Engineer: The target is a DUF4126 domain-containing protein from a Chloroflexia bacterium.

Target sequence: MGIQRATLRNLSGSALIGVASGYLSMTGVATLLTVTPQKRLPGFLRSPWVSRGAQAIAGGEWFGNAFLTSAPSRTSPPLLAGRIAFGAASAALLARSRGRSIGLPVVIGGAGGALGSKVSHDSRAVLARHVPDPLVGWAENALAAGLSVAATRK

Starting minibinder: QSIATIFGFALVKLIIVDDADDDDEEKEKKREKILSEAREEMEEKVENGEVTFPQFFFLYLHFQHL

A model of the two together, with the target as the first chain:
């Protein structure tokens, strides 16, 4: 019972950070690289260069999502595949930082990325009819960041 | 974008390799193979006009630091 509950908490974190990556593909990875102690990261990611690069990419996505035309094709196969990949990567990295196996978290994170991509696309299409598009973009930025942070606090 | 997708899947593979119970030399060989394959895919897309040169250059530099 206790082991099963701890596993469910880890998998819920995988789902959250996966969904966040569906909203903004790099946000989950960038959040983990920012808040996770270096010693808990895989060795190939323990570089300030990697952390700064991830933050720069995520910041660029935030700017583009808020101030540039959002890609209405975030559910197209190439872009969806990328969000699935980043969701899976984020979930794997989260599980690894906690010393847990990464197999099931990779699957859940990828599924979360697909779900997040579809939900954000559909909700933005509806909301943009009633709210200025940049405001919807900032709401998505905040939601993705919040989901990523929530995942790391589990 | 297609090049970001290549990077994303390469990242998943690198994390899986890092988590494996192989010795350091075997992991380094697998990492090099993953990075080489990803670099070739990115170069192919640039040559086909599917990706802009600035996106390729930025990610190429990033891969060189892994």
């Amino acid at each position: 019972m206790g082991i099963q509950r701890a596993t469910l908490r880890n998998l819920s974190g995988s789902a959250l950070i996966g969904v966040a990556s569906g909203y903004l593909s790099m946000t989950g990875v960038a959040t983990l690289l920012t808040v996770t102690p270096q010693k808990r990261l895989p060795g190939f990611l323990r570089s300030p260069w990697v952390s700064r690069g991830a933050q720069a990419i995520a910041g660029g996505e935030w700017f583009g999502n808020a101030f540039l035309t959002s890609a209405p094709s975030r559910t197209s196969p190439p872009l969806l595949a990328g969000r699935i990949a980043f969701g899976a990567a984020s979930a794997a990295l989260l599980a690894r930082s906690r010393g847990r196996s990464i197999g099931l978290p990779v699957v859940i994170g990828g599924a979360g990325g697909a779900l997040g991509s579809k939900v954000s696309h559909d909700s933005r299409a509806v909301l943009a009819r009633h709210v200025p598009d940049p405001l919807v973009g900032w709401a998505e930025n905040a939601l993705a960041a919040g989901l990523s942070v929530a995942a790391t606090r589990k | 974008q297609s090049i970001a997708t290549i990077f994303g899947f390469a990242l998943v593979k690198l994390i899986i390799v890092d988590d494996a119970d192989d010795d350091d030399e075997e992991k380094e060989k697998k990492r090099e193979k993953i990075l080489s394959e990803a670099r070739e895919e990115m170069e192919e897309k640039v040559e086909n006009g599917e990706v802009t040169f600035p996106q390729f250059f930025f990610l190429y530099l990033h891969f060189q630091h892994l």

Analyst: All structures and mutation effects here are computed predictions, not measurements.

Engineer: The first trial changes the binder's glutamine 1 to methionine, glycine 8 to tyrosine and leucine 66 to isoleucine. What happens?

Analyst: Gln1 rests on target Leu79, Gly8 grazes target Ala85 and Phe86, and Leu66 grazes target Phe44 and Val50. The variant is predicted to bind more weakly, with no reliable placement. Tyrosine may be too bulky there, but its effect isn't isolated. The starting design remains our reference.

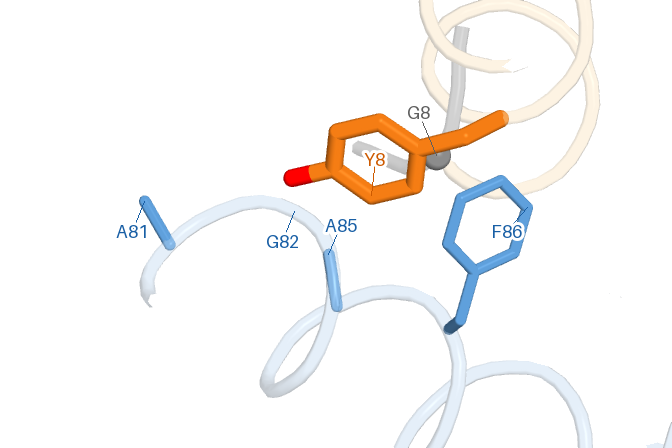
Glycine 8 to tyrosine near target Ala81, Gly82, Ala85 and Phe86, with the old residue gray, the new orange and the target's blue. Only one of the repeated predictions is pictured each time, with dashes for its possible hydrogen bonds; the text goes by what most predictions agree on, which may be fewer bonds.

Engineer: What about aspartate 18 to threonine?

Analyst: Asp18, in the binder's first helix, touches target Pro42 and Phe44 and forms a salt bridge with target Arg96. The mutation is computed to be unfavorable. Its contacts are uncertain, but neutral threonine cannot keep the charge pair, which probably matters.

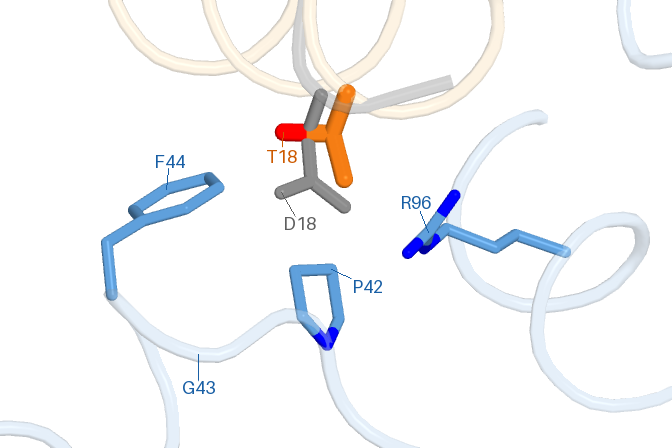
Aspartate 18 to threonine, with target Pro42, Gly43, Phe44 and Arg96.

Engineer: And histidine 65 to glutamate?

Analyst: His65, in the third helix, lies against target Trp49. Glutamate is predicted to be tolerated, without gain, so the reference stays. No dependable arrangement emerges, though the result suggests histidine contributes little.

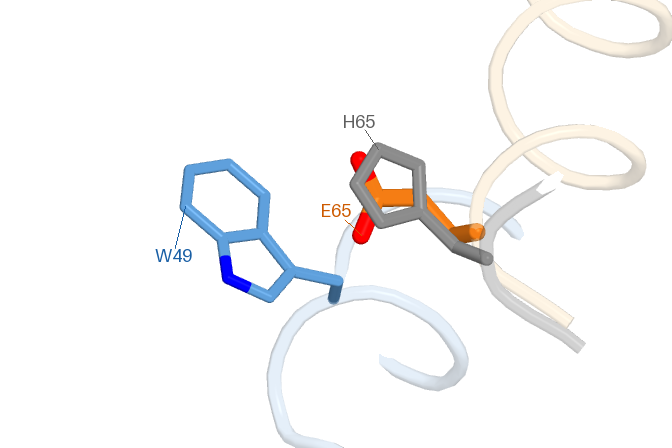
Histidine 65 to glutamate, beside target Trp49.

Engineer: How does leucine 14 to lysine fare?

Analyst: Leu14 sits against target Phe44. Lysine is expected to reduce affinity. The new geometry is unclear, but a charged group is plausibly a poorer partner for this greasy spot.

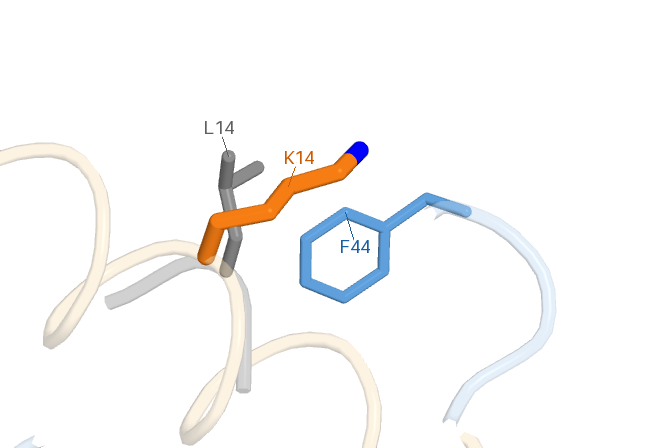
Leucine 14 to lysine, beside target Phe44.

Engineer: What does histidine 62 to phenylalanine do?

Analyst: His62, in the third helix, touches target Val50. This variant is predicted to bind more tightly and becomes the reference. Phe62 spans target Val50, Gly53, Ala54 and Ile57, where the small glycine and alanine probably leave a hollow suited to a nonpolar ring. Elsewhere, binder Ile15 gains target Leu93, while binder Asp18 loses target Phe44.

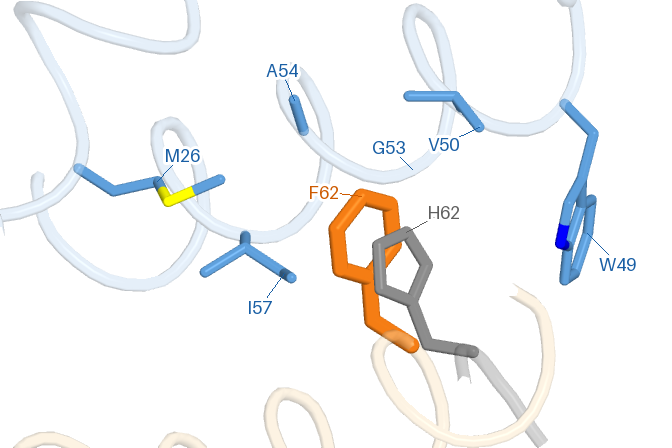
Histidine 62 to phenylalanine, with target Val50, Gly53, Ala54 and Ile57.

Engineer: And isoleucine 16 to alanine?

Analyst: Ile16, in the first helix, leans on target Ile102. The mutation is computed to be favorable and is carried forward. Ala16 hardly reaches that residue, but binder Ile15 now meets it, giving up target Ala89, and binder Val12 gains target Val106. Removing bulk may let the neighbors settle better.

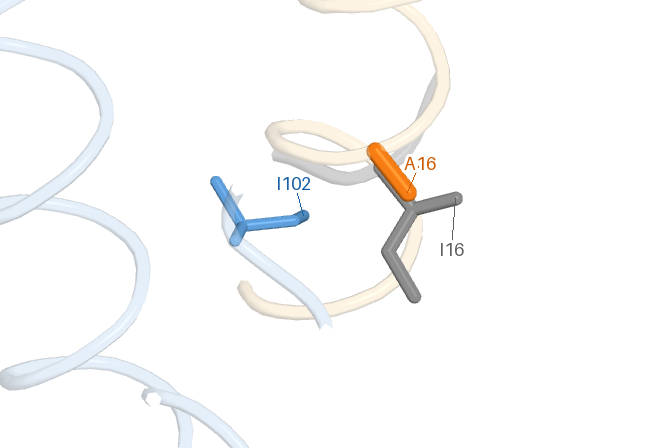
Isoleucine 16 to alanine, beside target Ile102.

Engineer: The next trial pairs aspartate 18 to isoleucine with glutamine 55 to lysine.

Analyst: Asp18 touches target Pro42 and holds target Arg96 through a salt bridge and a backbone hydrogen bond; Gln55 meets target Glu61. The pair is predicted to be severely damaging, leaving no trustworthy complex. Losing the salt bridge may outweigh any attraction between lysine and the glutamate, though either mutation could be responsible.

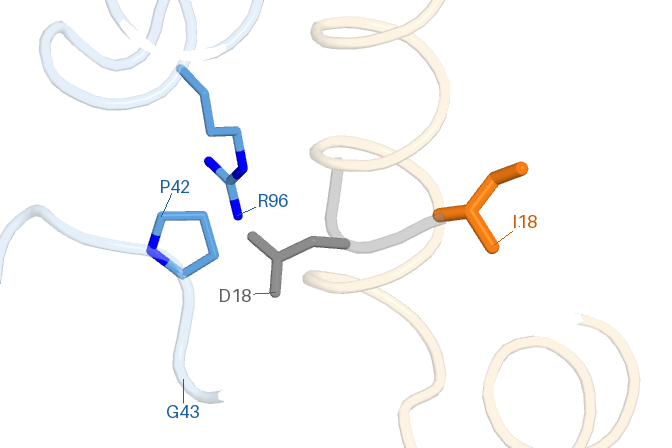
Aspartate 18 to isoleucine, overlaid on the reference near target Pro42, Gly43 and Arg96.

Engineer: What about phenylalanine 9 to methionine, isoleucine 15 to histidine and leucine 59 to methionine?

Analyst: Phe9 covers target Ala85, Ile15 nestles among target Ala92, Leu93, Arg96 and Ile102, and Leu59 bridges target Ile57 and Phe86. Together the mutations are expected to reduce affinity sharply. New contacts can't be assigned, but polar histidine may fit that largely hydrophobic pocket poorly.

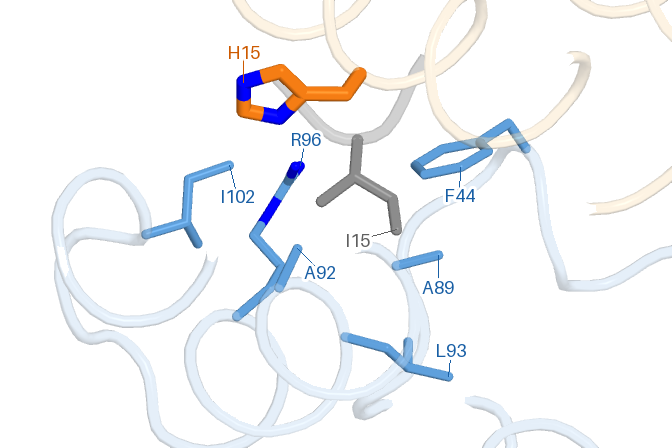
Isoleucine 15 to histidine, among target Ala92, Leu93, Arg96 and Ile102.

Engineer: And aspartate 23 to glycine with phenylalanine 58 to proline?

Analyst: Asp23, in a loop, has no lasting target contact, and Phe58 only brushes target Ile57. Weaker binding is predicted. The replacements make much the same contacts, but binder Gln55 loses target Glu61. Proline might distort the third helix, which carries Gln55.

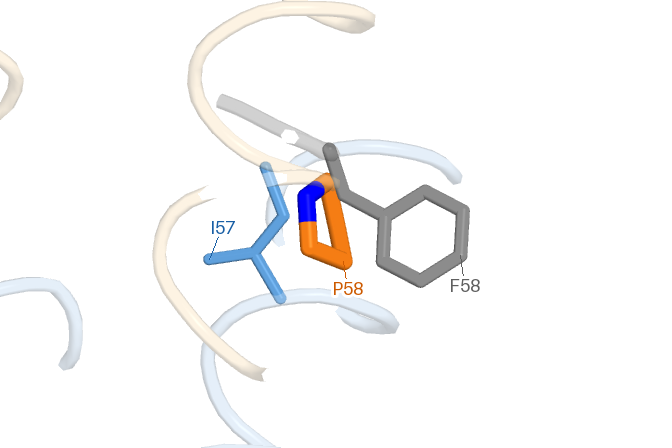
Phenylalanine 58 to proline, beside target Ile57.

Engineer: Next are isoleucine 15 to alanine, phenylalanine 58 to tyrosine and leucine 59 to alanine.

Analyst: Ile15 fills the pocket by target Leu93, Phe58 skims target Ile57, and Leu59 contacts target Ile57 and Phe86. The set is computed to be highly unfavorable, and the binder has no clear position. The alanines probably strip hydrophobic packing from two helices at once.

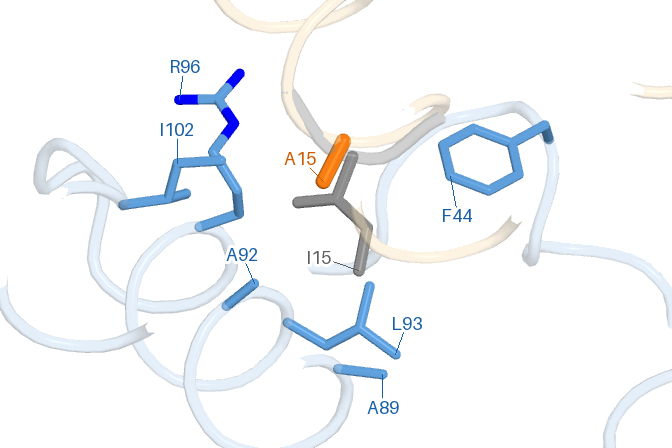
Isoleucine 15 to alanine, among target Ala92, Leu93, Arg96 and Ile102.

Engineer: What happens with leucine 66 to glutamine?

Analyst: Leu66 ends the binder and, in this reference, lies on target Val50. The variant is predicted to bind far more weakly. Its placement is unreliable, but an amide likely covers this nonpolar patch poorly. Even a terminal residue can matter.

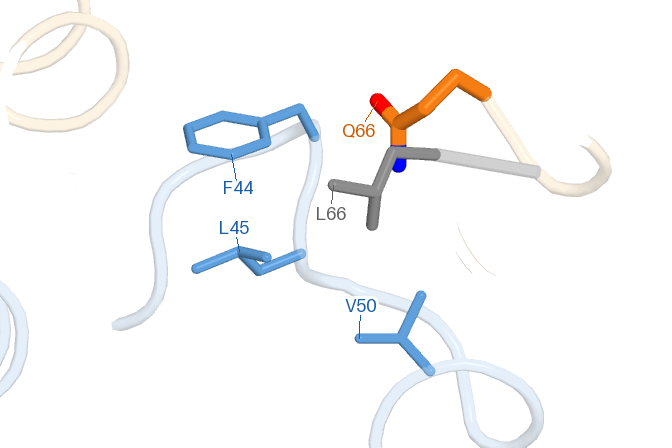
Leucine 66 to glutamine, overlaid on the reference near target Phe44, Leu45 and Val50.

Engineer: And phenylalanine 56 to tyrosine?

Analyst: Phe56, in the third helix, touches target Leu79. Predicted affinity is about unchanged, so the reference stands. Tyr56 keeps the contact, suggesting room for its hydroxyl. Binder Phe53 also reaches that leucine, while binder Gln55 loses target Glu61.

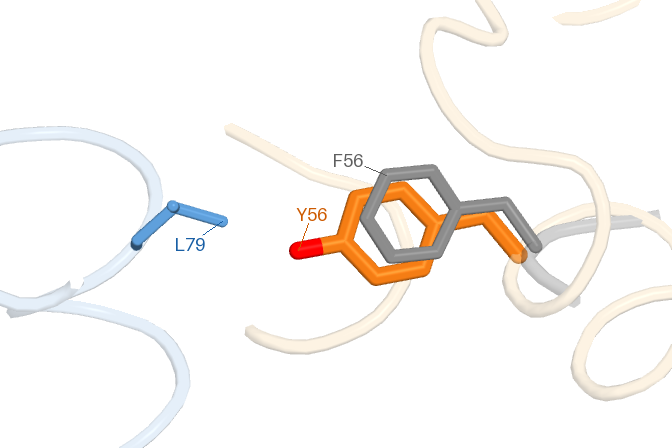
Phenylalanine 56 to tyrosine, beside target Leu79.

Engineer: How about isoleucine 15 to serine, glutamine 55 to lysine and leucine 59 to tyrosine?

Analyst: Ile15 sits by target Leu93 and Ile102, Gln55 by target Glu61, and Leu59 by target Ile57 and Phe86. The combination is predicted to be very damaging, with no credible binding arrangement. Serine may underfill its pocket and tyrosine may crowd its own, but the effects can't be separated.

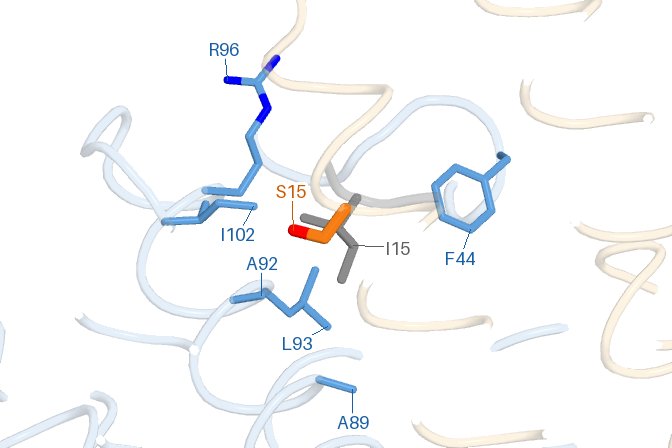
Isoleucine 15 to serine, overlaid on the reference among target Ala92, Leu93, Arg96 and Ile102.

Engineer: What does phenylalanine 62 to tyrosine do?

Analyst: Phe62 lies across target Val50, Gly53, Ala54 and Ile57. Tyrosine is expected to reduce affinity greatly. Its contacts are unresolved, but unlike position 56, this site may bury the hydroxyl without space or a hydrogen-bond partner.

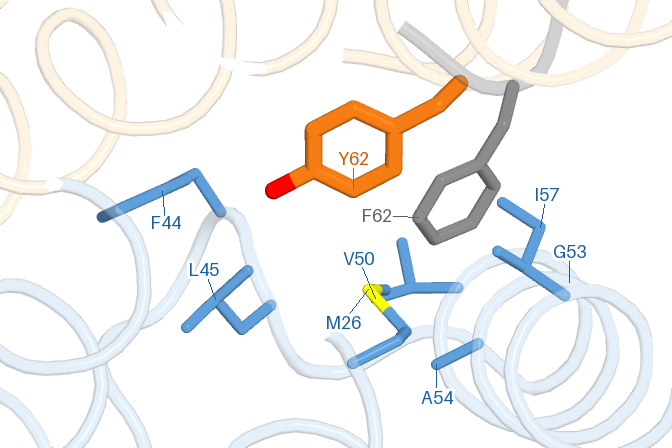
Phenylalanine 62 to tyrosine, with target Val50, Gly53, Ala54 and Ile57.

Engineer: And aspartate 18 to serine with aspartate 19 to phenylalanine?

Analyst: Both aspartates form salt bridges with target Arg96. Replacing them is computed to be strongly unfavorable, and the complex becomes uncertain. The likely cost is leaving that arginine without either acidic partner.

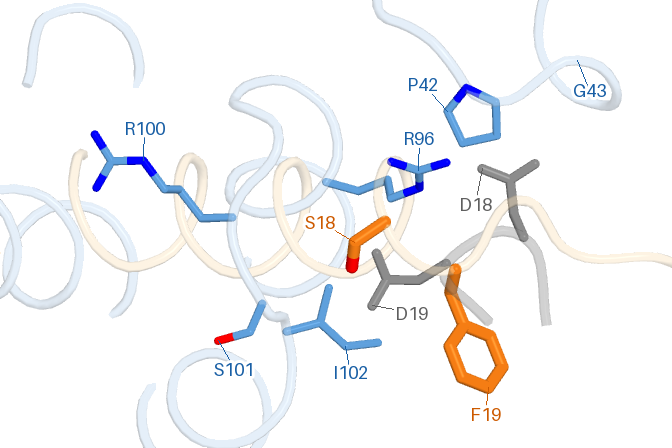
Aspartate 18 to serine and aspartate 19 to phenylalanine, overlaid on the reference near target Pro42, Arg96 and Ile102.

Engineer: What about phenylalanine 53 to isoleucine with phenylalanine 62 to valine?

Analyst: Phe53, in a loop, touches target Pro72, and Phe62 occupies the hollow at target Gly53 and Ala54. Much weaker binding is predicted, without a dependable structure. Valine is probably too short to replace the ring, though the loop mutation may contribute.

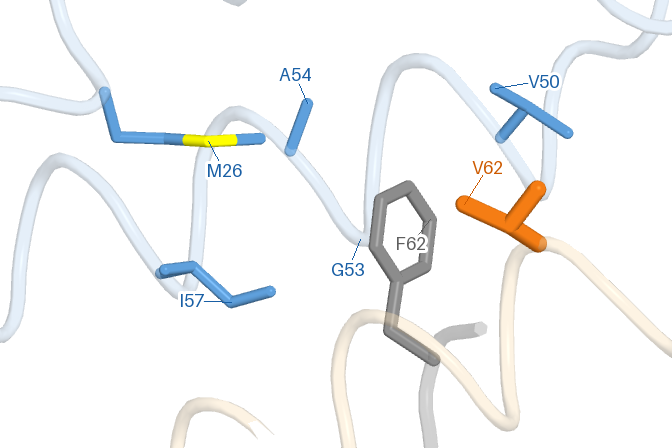
Phenylalanine 62 to valine, overlaid on the reference near target Val50, Gly53, Ala54 and Ile57.

Engineer: And leucine 35 to methionine with phenylalanine 58 to arginine?

Analyst: Leu35, in the second helix, makes no consistent target contact, and Phe58 just grazes target Ile57. The pair is predicted to be advantageous and becomes the reference. Met35 and Arg58 engage the target no more than their predecessors, so the contacts don't explain the gain.

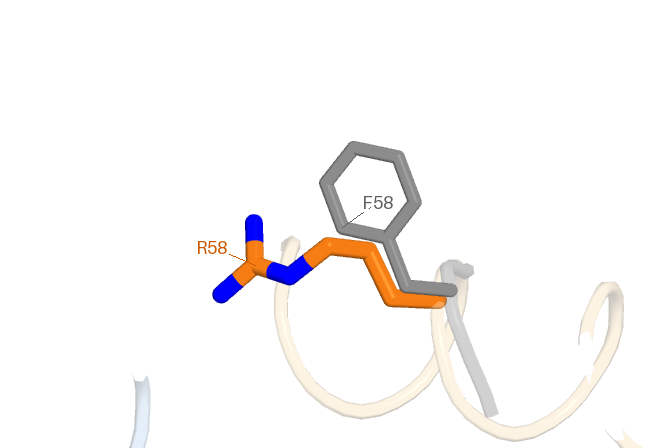
Phenylalanine 58 to arginine, with no target residue near enough to draw.

Engineer: Next are glycine 8 to proline, phenylalanine 56 to aspartate and arginine 58 to phenylalanine.

Analyst: Gly8 skims target Ala85, Phe86 and Ala89, Phe56 rests on target Leu79, and Arg58 brushes target Ile57. The set is expected to enhance affinity, and all three are kept. Pro8 presses against target Ala85 and Phe86, the restored Phe58 meets target Ile57, and Asp56 has no regular partner. Binder Leu11 and Met35 gain target Phe44, while binder Ser2 and Thr5 lose hydrogen bonds to the target backbone. Proline's compact ring may fill space that glycine leaves empty, but no mutation earns the credit alone.

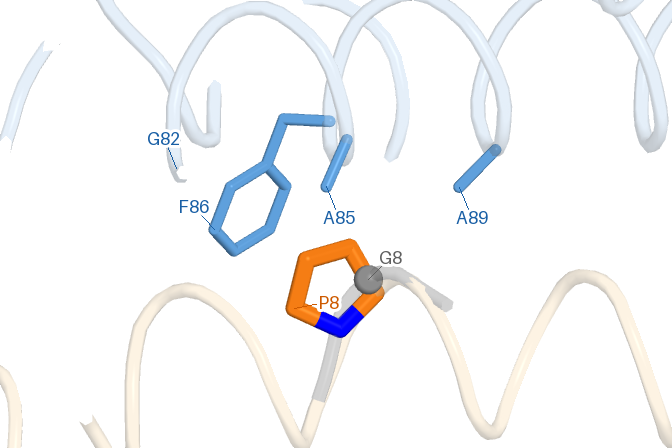
Glycine 8 to proline, with target Gly82, Ala85, Phe86 and Ala89.

Engineer: How do serine 2 to histidine and arginine 31 to methionine fare?

Analyst: Neither old residue steadily touches the target in this reference. The pair is computed to be roughly neutral and isn't kept. His2 reaches target Pro78 and Met31 reaches target Phe44, but among other shifts, binder Ile15 loses target Ile102. Gains and losses may cancel.

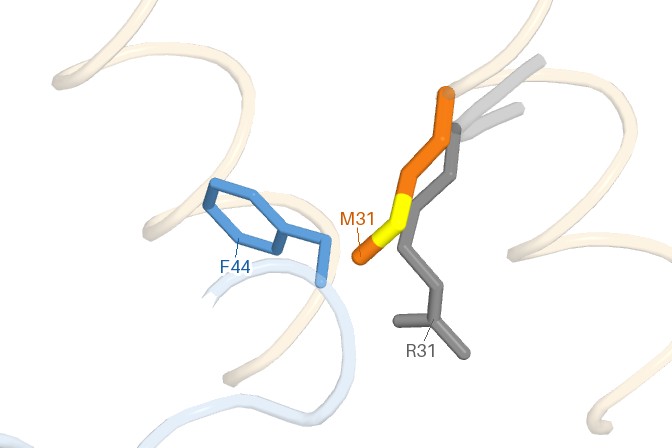
Arginine 31 to methionine, beside target Phe44.

Engineer: Which design is best overall?

Analyst: The one carrying glycine 8 to proline, isoleucine 16 to alanine, leucine 35 to methionine, phenylalanine 56 to aspartate and histidine 62 to phenylalanine. It is predicted to bind far more tightly than the start, with a confidently modelled interface.

Final sequence: QSIATIFPFALVKLIAVDDADDDDEEKEKKREKIMSEAREEMEEKVENGEVTFPQDFFLYLFFQHL

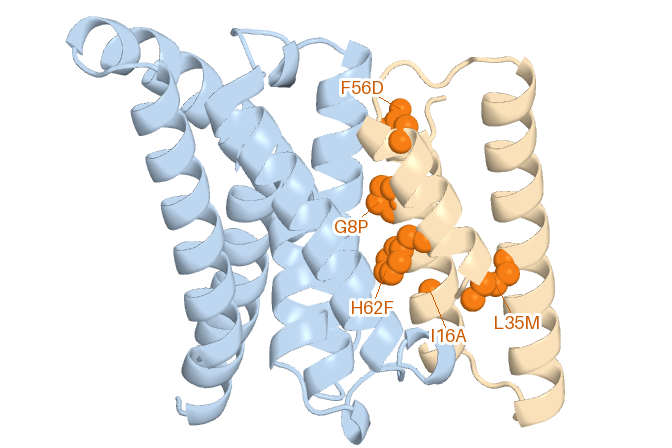
The final complex, with the target pale blue, the binder pale orange and side chains that differ from the start as orange spheres.

Engineer: What does this target want from a binder?

Analyst: The predictions favor a mostly hydrophobic face built from two helices. On the binder's first helix, Phe7, Pro8, Phe9, Leu11 and Val12 cover the target's alanine-rich surface around Ala85 and Ala89. Leu14 meets target Phe44, and Ile15 supplies an aliphatic side chain between target Leu93 and Ile102. A small residue is favored at binder position 16, and an acid at 18 to pair with target Arg96.

On the third helix, the clearest preference is phenylalanine at 62, over target Gly53 and Ala54. Binder Phe58 and Leu59 cover target Ile57, binder Gln55 hydrogen-bonds to target Glu61, and the binder's terminal Leu66 adds nonpolar contact, now with target Phe44.

Single mutations argue against lysine at binder position 14, threonine at 18, tyrosine at 62 and glutamine at 66. The predictions also disfavor small or polar residues at 15, replacing Leu59, lysine at 55 and proline at 58, though that evidence comes only from combined mutations.